# Redesigning a minibinder against a PemK/MazF family toxin

The target was a type II toxin-antitoxin system PemK/MazF family toxin.

Target sequence: MQASGLEKLPTVLIVPLTSKLKAADFPFSFLIEPDQINNLDVASVALVFQLRAIDKRRLKTKIGKIGRKKGEILKRMLKDIMGI

Starting binder: SNNEKNVMVAIVIGPGGGLTISLVRPSESELDRKFREFIPAIDGSKAELLRAAEELMEAQLRDARKLKSSSLRRFLLRATRKTMTAPIAWIAAQ

In silico complex, binder last:
Amino acid sequence: MQASGLEKLPTVLIVPLTSKLKAADFPFSFLIEPDQINNLDVASVALVFQLRAIDKRRLKTKIGKIGRKKGEILKRMLKDIMGI
Amino acid sequence: SNNEKNVMVAIVIGPGGGLTISLVRPSESELDRKFREFIPAIDGSKAELLRAAEELMEAQLRDARKLKSSSLRRFLLRATRKTMTAPIAWIAAQ
């Protein structure tokens, strides 16, 4: 059995969601509506102020993808956090 | 309130610095449990929400301090301070 450098996989960051839509009023938060590619059941708020790192092995199921518009919002917030 | 399926946004940073963003359902951690306790406070008093937000920030800092990678630990400590102080200040100003 070959020990693989793939076990050093890139860092996985996560941002939790809540269906409590009032949370969209917080700074560093944004709304995600259900669509055909994200497969969300309900409108949700991504709380970027809760950014954290997890072990890749905790990623059990991929639900779907984030659309381009919401992905760009997240990327802008991440750039702001990084100071670039 | 909890998302029915514990759904979160995952961000994977690739070798060239590109970001892959998806929706996932990870296993739950202690920090995720503390986050769930915070959510109901959004409907509570200003004082209750401030207390819950400050406790959540402390839990998030403790979680980041456990990371073995020094660069990742430094990044998440800085990110937490920057992004949690903004919501806390916003709540205080309400």

All structures and binding effects here are model predictions, and experiments might show otherwise.

## Round 1: Thr83→Lys

When Thr83→Lys was modeled, the complex was stabilized. In the binder's third helix, threonine had rested against target Phe28, Phe49 and Ile81. Lysine kept the Ile81 contact and formed a salt bridge with target Asp80, the likely source of the gain. This design became the running best.

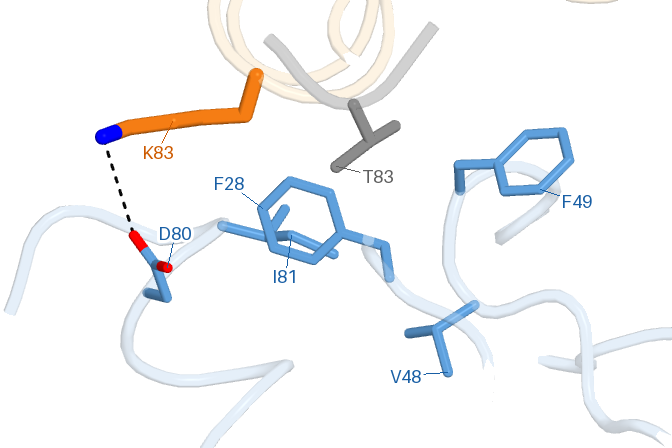
Thr83→Lys near target Phe28, Phe49, Asp80 and Ile81, with the old side chain gray, the new one orange and target residues blue. Each close-up shows one of several predicted models, with close polar atoms joined by dashes; some don't hold up in repeat predictions, and the text doesn't count them.

## Round 2: Pro26→Asp + Leu56→Ser

In predicted binding, Pro26→Asp + Leu56→Ser was neither a gain nor a loss. The binder's loop proline had only grazed the target, whereas aspartate paired with target Arg58. In the second helix, serine replaced leucine's nonpolar contact with target Gln50 with a hydrogen bond. The effects may have been small or may have canceled, and neither swap was kept.

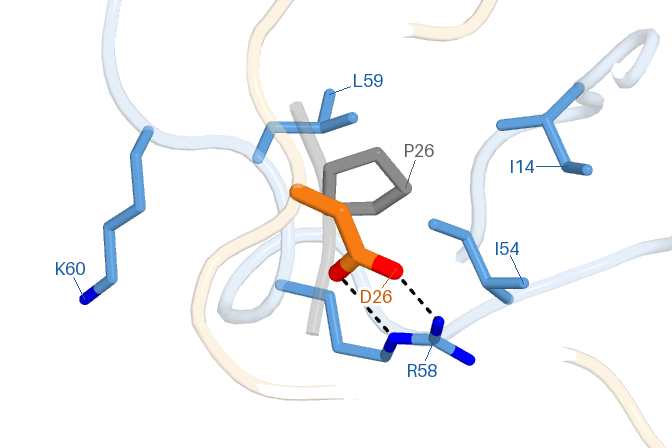
Pro26→Asp near target Arg58, Leu59 and Lys60.

## Round 3: Pro26→Trp + Gln60→Met

Relative to the running best, Pro26→Trp + Gln60→Met made a poorer predicted binder. Tryptophan leaned against target Arg58. Methionine, in the second helix, still touched target Gln50 but lacked glutamine's hydrogen bonds to it and to the backbone of target Phe49 and Leu51. That loss was a plausible cause, though the swaps were not separated.

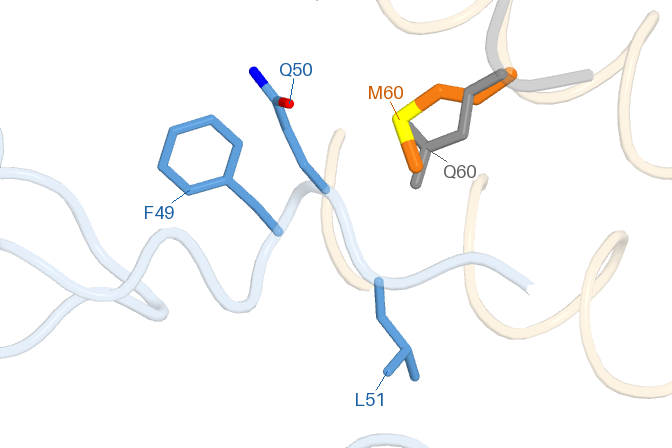
Gln60→Met beside target Phe49, Gln50 and Leu51.

## Round 4: Gly18→Glu + Phe35→Val

My read on the predictions for Gly18→Glu + Phe35→Val: probably a gain in affinity. Position 18, in the binder's second strand, made no lasting target contact before or after. In the first helix, valine kept phenylalanine's contacts with target Pro16 and Gln50 but gave up Leu17 and Leu47. The contacts did not explain the gain or single out either swap. Both were carried forward.

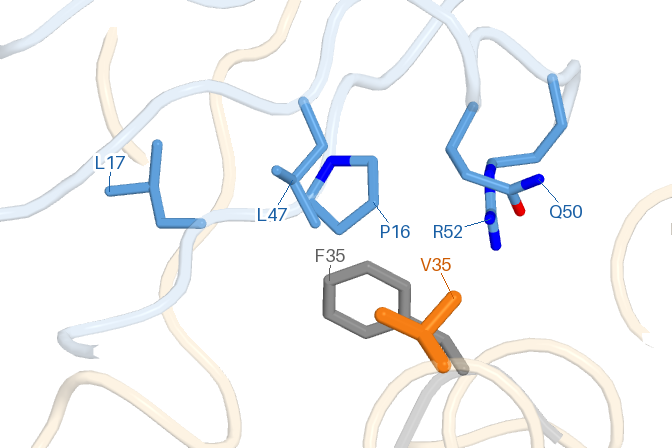
Phe35→Val among target Pro16, Leu17, Leu47 and Gln50.

## Round 5: Leu19→Met

With Leu19→Met, the modeled complex was about as stable as before. This second-strand leucine had only brushed target Lys75 and Leu78. Flexible methionine settled against target Leu78 and Met82, but the added contact brought no clear benefit and the swap was dropped.

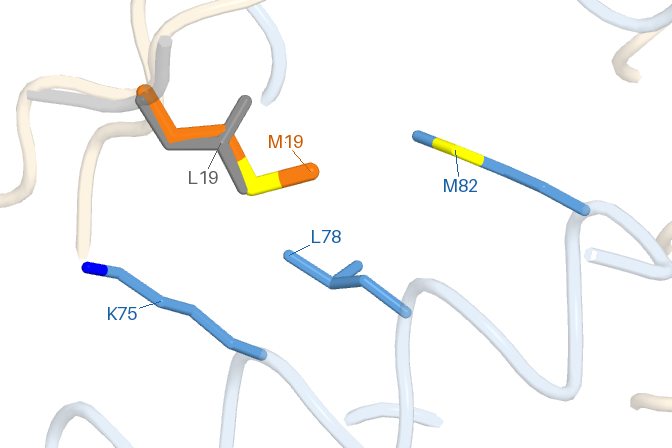
Leu19→Met near target Lys75, Leu78 and Met82.

## Round 6: Ser29→Arg

For predicted binding, Ser29→Arg was a large step backward. The loop serine had sat just within reach of target Arg58, and arginine found no stable partner. Elsewhere, binder Leu31 lost contact with target Arg52. Adding positive charge near these target arginines may have been costly, although no direct repulsion appeared.

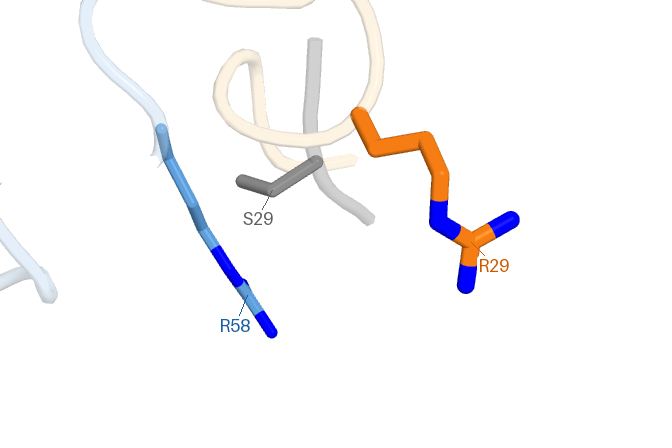
Ser29→Arg near target Arg58.

## Round 7: Met84→Glu + Pro87→Ala

Met84→Glu + Pro87→Ala was predicted to bind more poorly than the running best. In the third helix, methionine had nestled against target Phe49, Leu51 and Ile81, and proline against Phe26, Pro27 and Phe49. Glutamate offered only a hydrogen bond to target Gln50, and alanine scarcely reached Pro27. Together they uncovered a hydrophobic patch, probably explaining the loss.

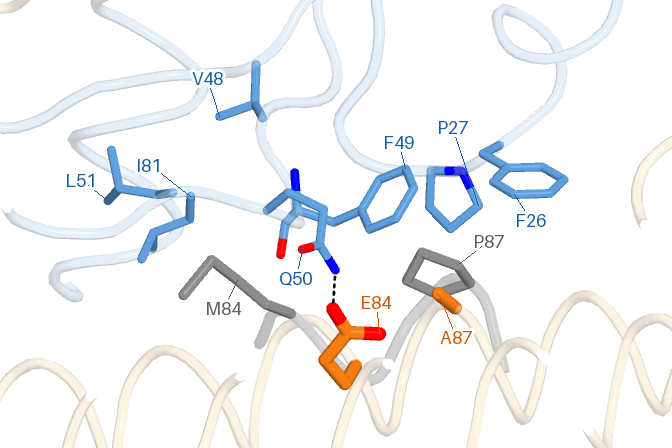
Met84→Glu + Pro87→Ala facing target Phe26, Pro27, Phe49, Gln50, Leu51 and Ile81.

## Round 8: Pro26→Ala + Ile39→Leu

Pro26→Ala + Ile39→Leu probably made no real difference to predicted affinity. Alanine gained a contact with target Leu59, while leucine in the first helix kept target Thr18 but let go of Lys20. These modest nonpolar changes seemed tolerated, and the running best stood.

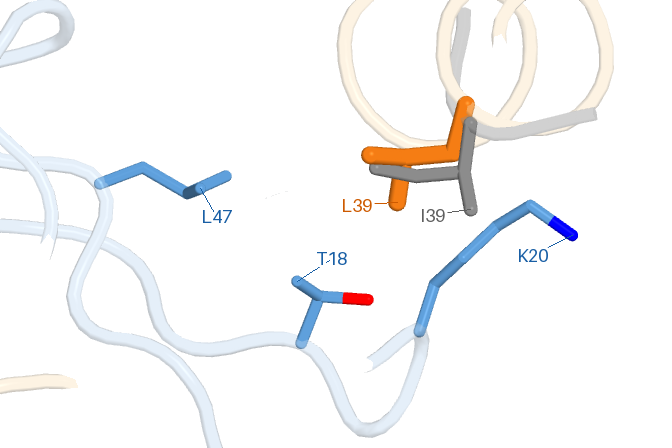
Ile39→Leu near target Thr18, Lys20 and Leu47.

## Round 9: Phe38→Tyr + Leu67→Asn

When Phe38→Tyr + Leu67→Asn was modeled, the complex was strongly destabilized. Tyrosine in the first helix kept target Phe26 and added Phe49, but the polar asparagine lost the loop leucine's contact with target Ala53. Binder Gln60 also lost hydrogen bonds to the target backbone. Either swap could have been responsible, since each brought a polar group to a nonpolar contact.

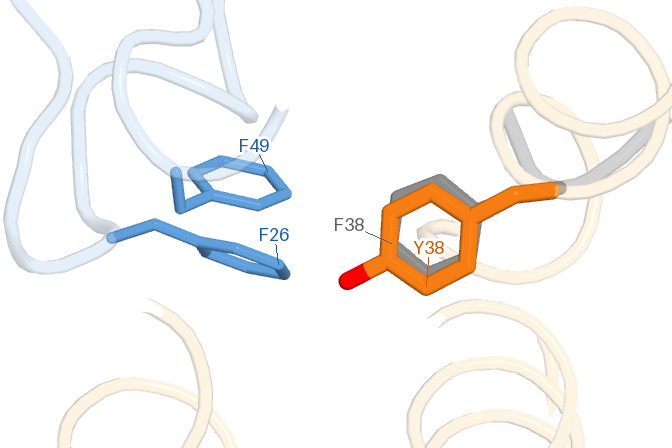
Phe38→Tyr beside target Phe26 and Phe49.

## Round 10: Val35→Ala

In computed binding, Val35→Ala was a step back from the running best. Alanine lost target Pro16 and hardly reached Gln50, and binder Gln60 also lost its hold on Gln50. Valine had sufficed in place of phenylalanine, but a lone methyl group was apparently too small.

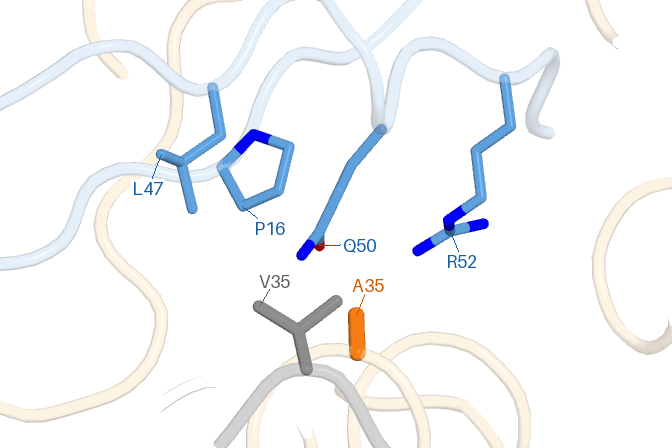
Val35→Ala near target Pro16, Leu47 and Gln50.

## Round 11: Leu23→Arg

Relative to the running best, Leu23→Arg made a better predicted binder. The second-strand leucine had touched target Asn38, Leu40 and Ile66, with its backbone bonded to Ile63 and Gly64. The pose now shifted: arginine's backbone paired with target Lys60 and Thr61, and its side chain lay along Thr61 and Ile63.

Binder Ile21 took over leucine's old site, and binder Val9 switched its backbone partner from target Val15 to Leu17. The strands had slid by about two residues. Arginine formed no salt bridge, so the new alignment probably mattered more than any charge pairing. This became the running best.

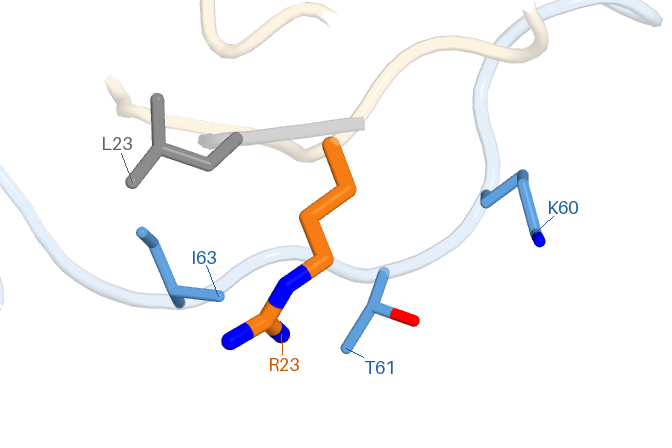
Leu23→Arg near target Lys60, Thr61 and Ile63, with the old binder laid onto the new pose.

## Round 12: Lys83→Arg

My read on Lys83→Arg, as modeled: probably a loss in affinity. Arginine added contacts and hydrogen bonds at target Phe49 and Leu51 but abandoned the salt bridge with Asp80. Neighboring binder Met84 lost target Leu51 and Ile81. The bulkier group seemed to intrude on methionine's site, so preserving the charge was not enough.

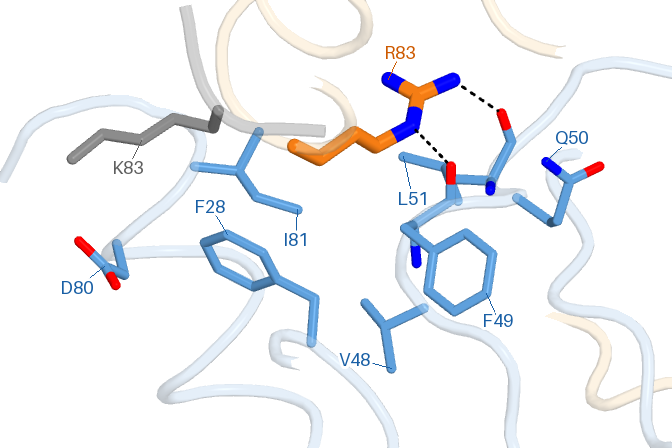
Lys83→Arg among target Phe49, Leu51, Asp80 and Ile81.

## Round 13: Ser27→Arg

Modeling Ser27→Arg gave a less stable complex. This loop serine had only skimmed target Arg58 in the shifted pose. Arginine pressed against it, bringing like charges together, so repulsion and added bulk could both have contributed.

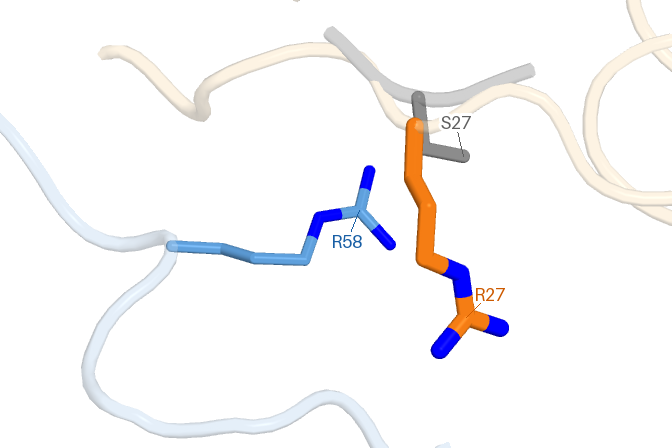
Ser27→Arg beside target Arg58.

## Round 14: Phe75→Gly

In terms of predicted binding, Phe75→Gly was a major setback. The ring had extended from the third helix to target Leu51 and Met82, and glycine reached neither. The swap likely left a hydrophobic gap, and glycine's flexibility may also have loosened the helix.

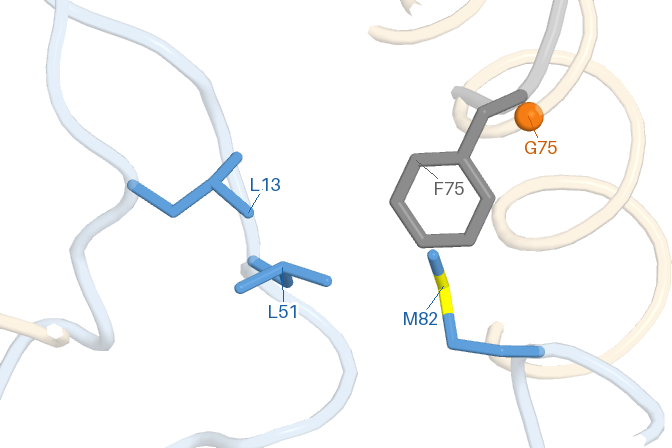
Phe75→Gly near target Leu13, Leu51 and Met82.

## Round 15: Ser27→Trp

Against the running best, Ser27→Trp made a much poorer predicted binder. Tryptophan reached target Ile14, Ile54 and Arg58, well beyond serine, but binder Arg25 lost its hydrogen bond to the backbone of target Arg57. Taken with round 13, this suggested that large side chains here disturb the interface, charged or not.

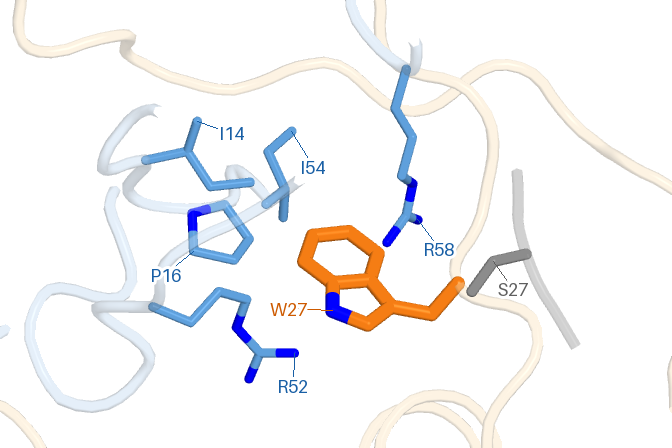
Ser27→Trp among target Ile14, Ile54 and Arg58.

## Round 16: Arg25→Glu

For Arg25→Glu, the predictions suggested no real difference in affinity. Glutamate preserved this loop position's backbone bonds to target Arg58 and traded the hydrogen bond to Arg57 for a salt bridge with Lys60. The exchange appeared roughly even, and arginine stayed.

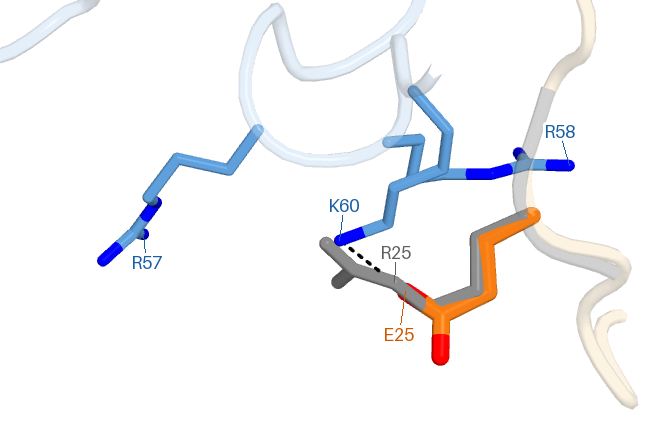
Arg25→Glu near target Arg57, Arg58 and Lys60.

## Round 17: Ile13→Lys + Ile42→Phe

When Ile13→Lys + Ile42→Phe was modeled, the complex was greatly destabilized. In the first strand, lysine kept the backbone pairing with target Leu13 but lost isoleucine's side-chain contacts with Leu13 and Leu78. In the first helix, phenylalanine retained contacts with target Lys20, Lys22, Ala23 and Phe26 and added a backbone hydrogen bond. A charge at a hydrophobic site was the likelier culprit, though neither swap was tried alone.

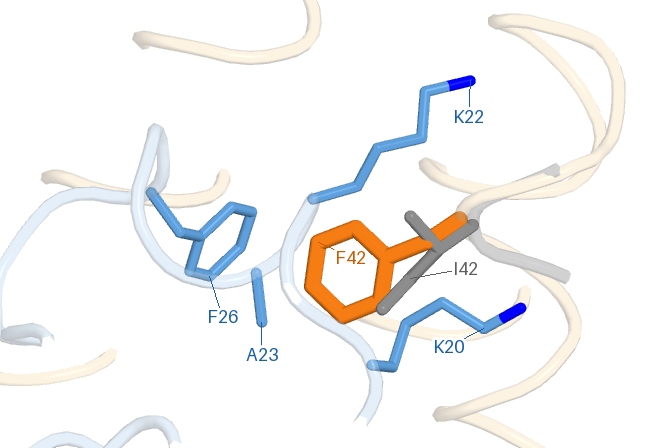
Ile42→Phe among target Lys20, Lys22, Ala23 and Phe26.

## Round 18: Val9→Pro

In predicted binding, Val9→Pro fell behind the running best. Proline kept its contact and a backbone bond with target Leu17 but lost Ile63. With a constrained ring and no amide hydrogen, it probably suited the first strand less well than valine.

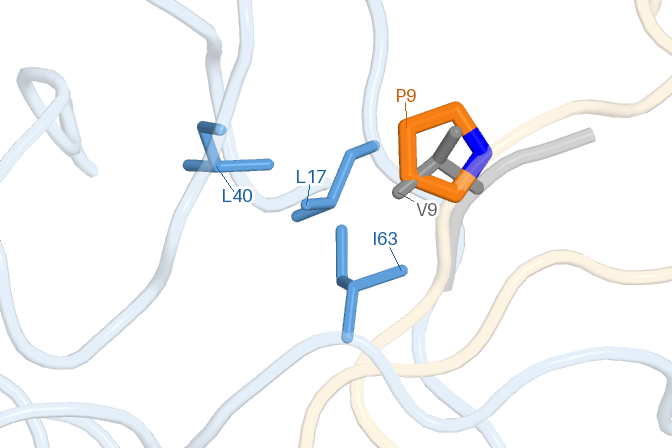
Val9→Pro near target Leu17, Leu40 and Ile63.

## The final design

The overall best came from round 11 and carried Gly18→Glu + Leu23→Arg + Phe35→Val + Thr83→Lys. It was predicted to bind far better than the starting design, with a confidently modeled interface.

Final binder: SNNEKNVMVAIVIGPGGELTISRVRPSESELDRKVREFIPAIDGSKAELLRAAEELMEAQLRDARKLKSSSLRRFLLRATRKKMTAPIAWIAAQ

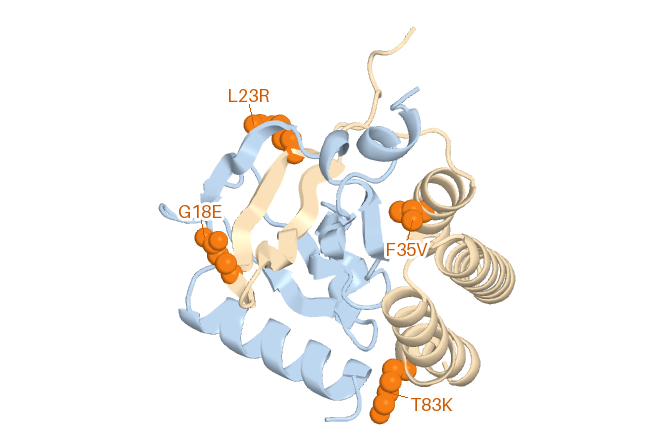
The final complex, with the target pale blue, the binder pale orange and the changed side chains as orange spheres.

## What this target wants

The predictions favored a binder whose strands paired with the target backbone along Leu13 to Leu17 and Lys60 to Ile66. Binder Val9, Ile11, Ile13, Leu19 and Ile21 supplied the hydrophobic side chains there, with Arg23 favoring the shifted alignment.

In the helices, the favored design placed nonpolar Phe38, Ile42, Phe75, Met84, Pro87 and Trp90 over a surface that included target Phe26, Pro27, Phe49, Leu51, Ile81 and Met82. Binder position 35 did better with valine than alanine. Polar contacts came from binder Lys83 to target Asp80, Gln60 to target Gln50 and its neighboring backbone, Asp32 to target Arg52 and Arg58, and Asp43 to target Lys20 and Lys22. Of these positions, only 83 was varied alone.

The predictions argued against bulk at binder position 27, arginine at 29 or 83, proline at 9 and removing the ring at 75. Paired swaps also cautioned against polar residues at hydrophobic sites. Extra contacts alone did not reliably improve predicted binding.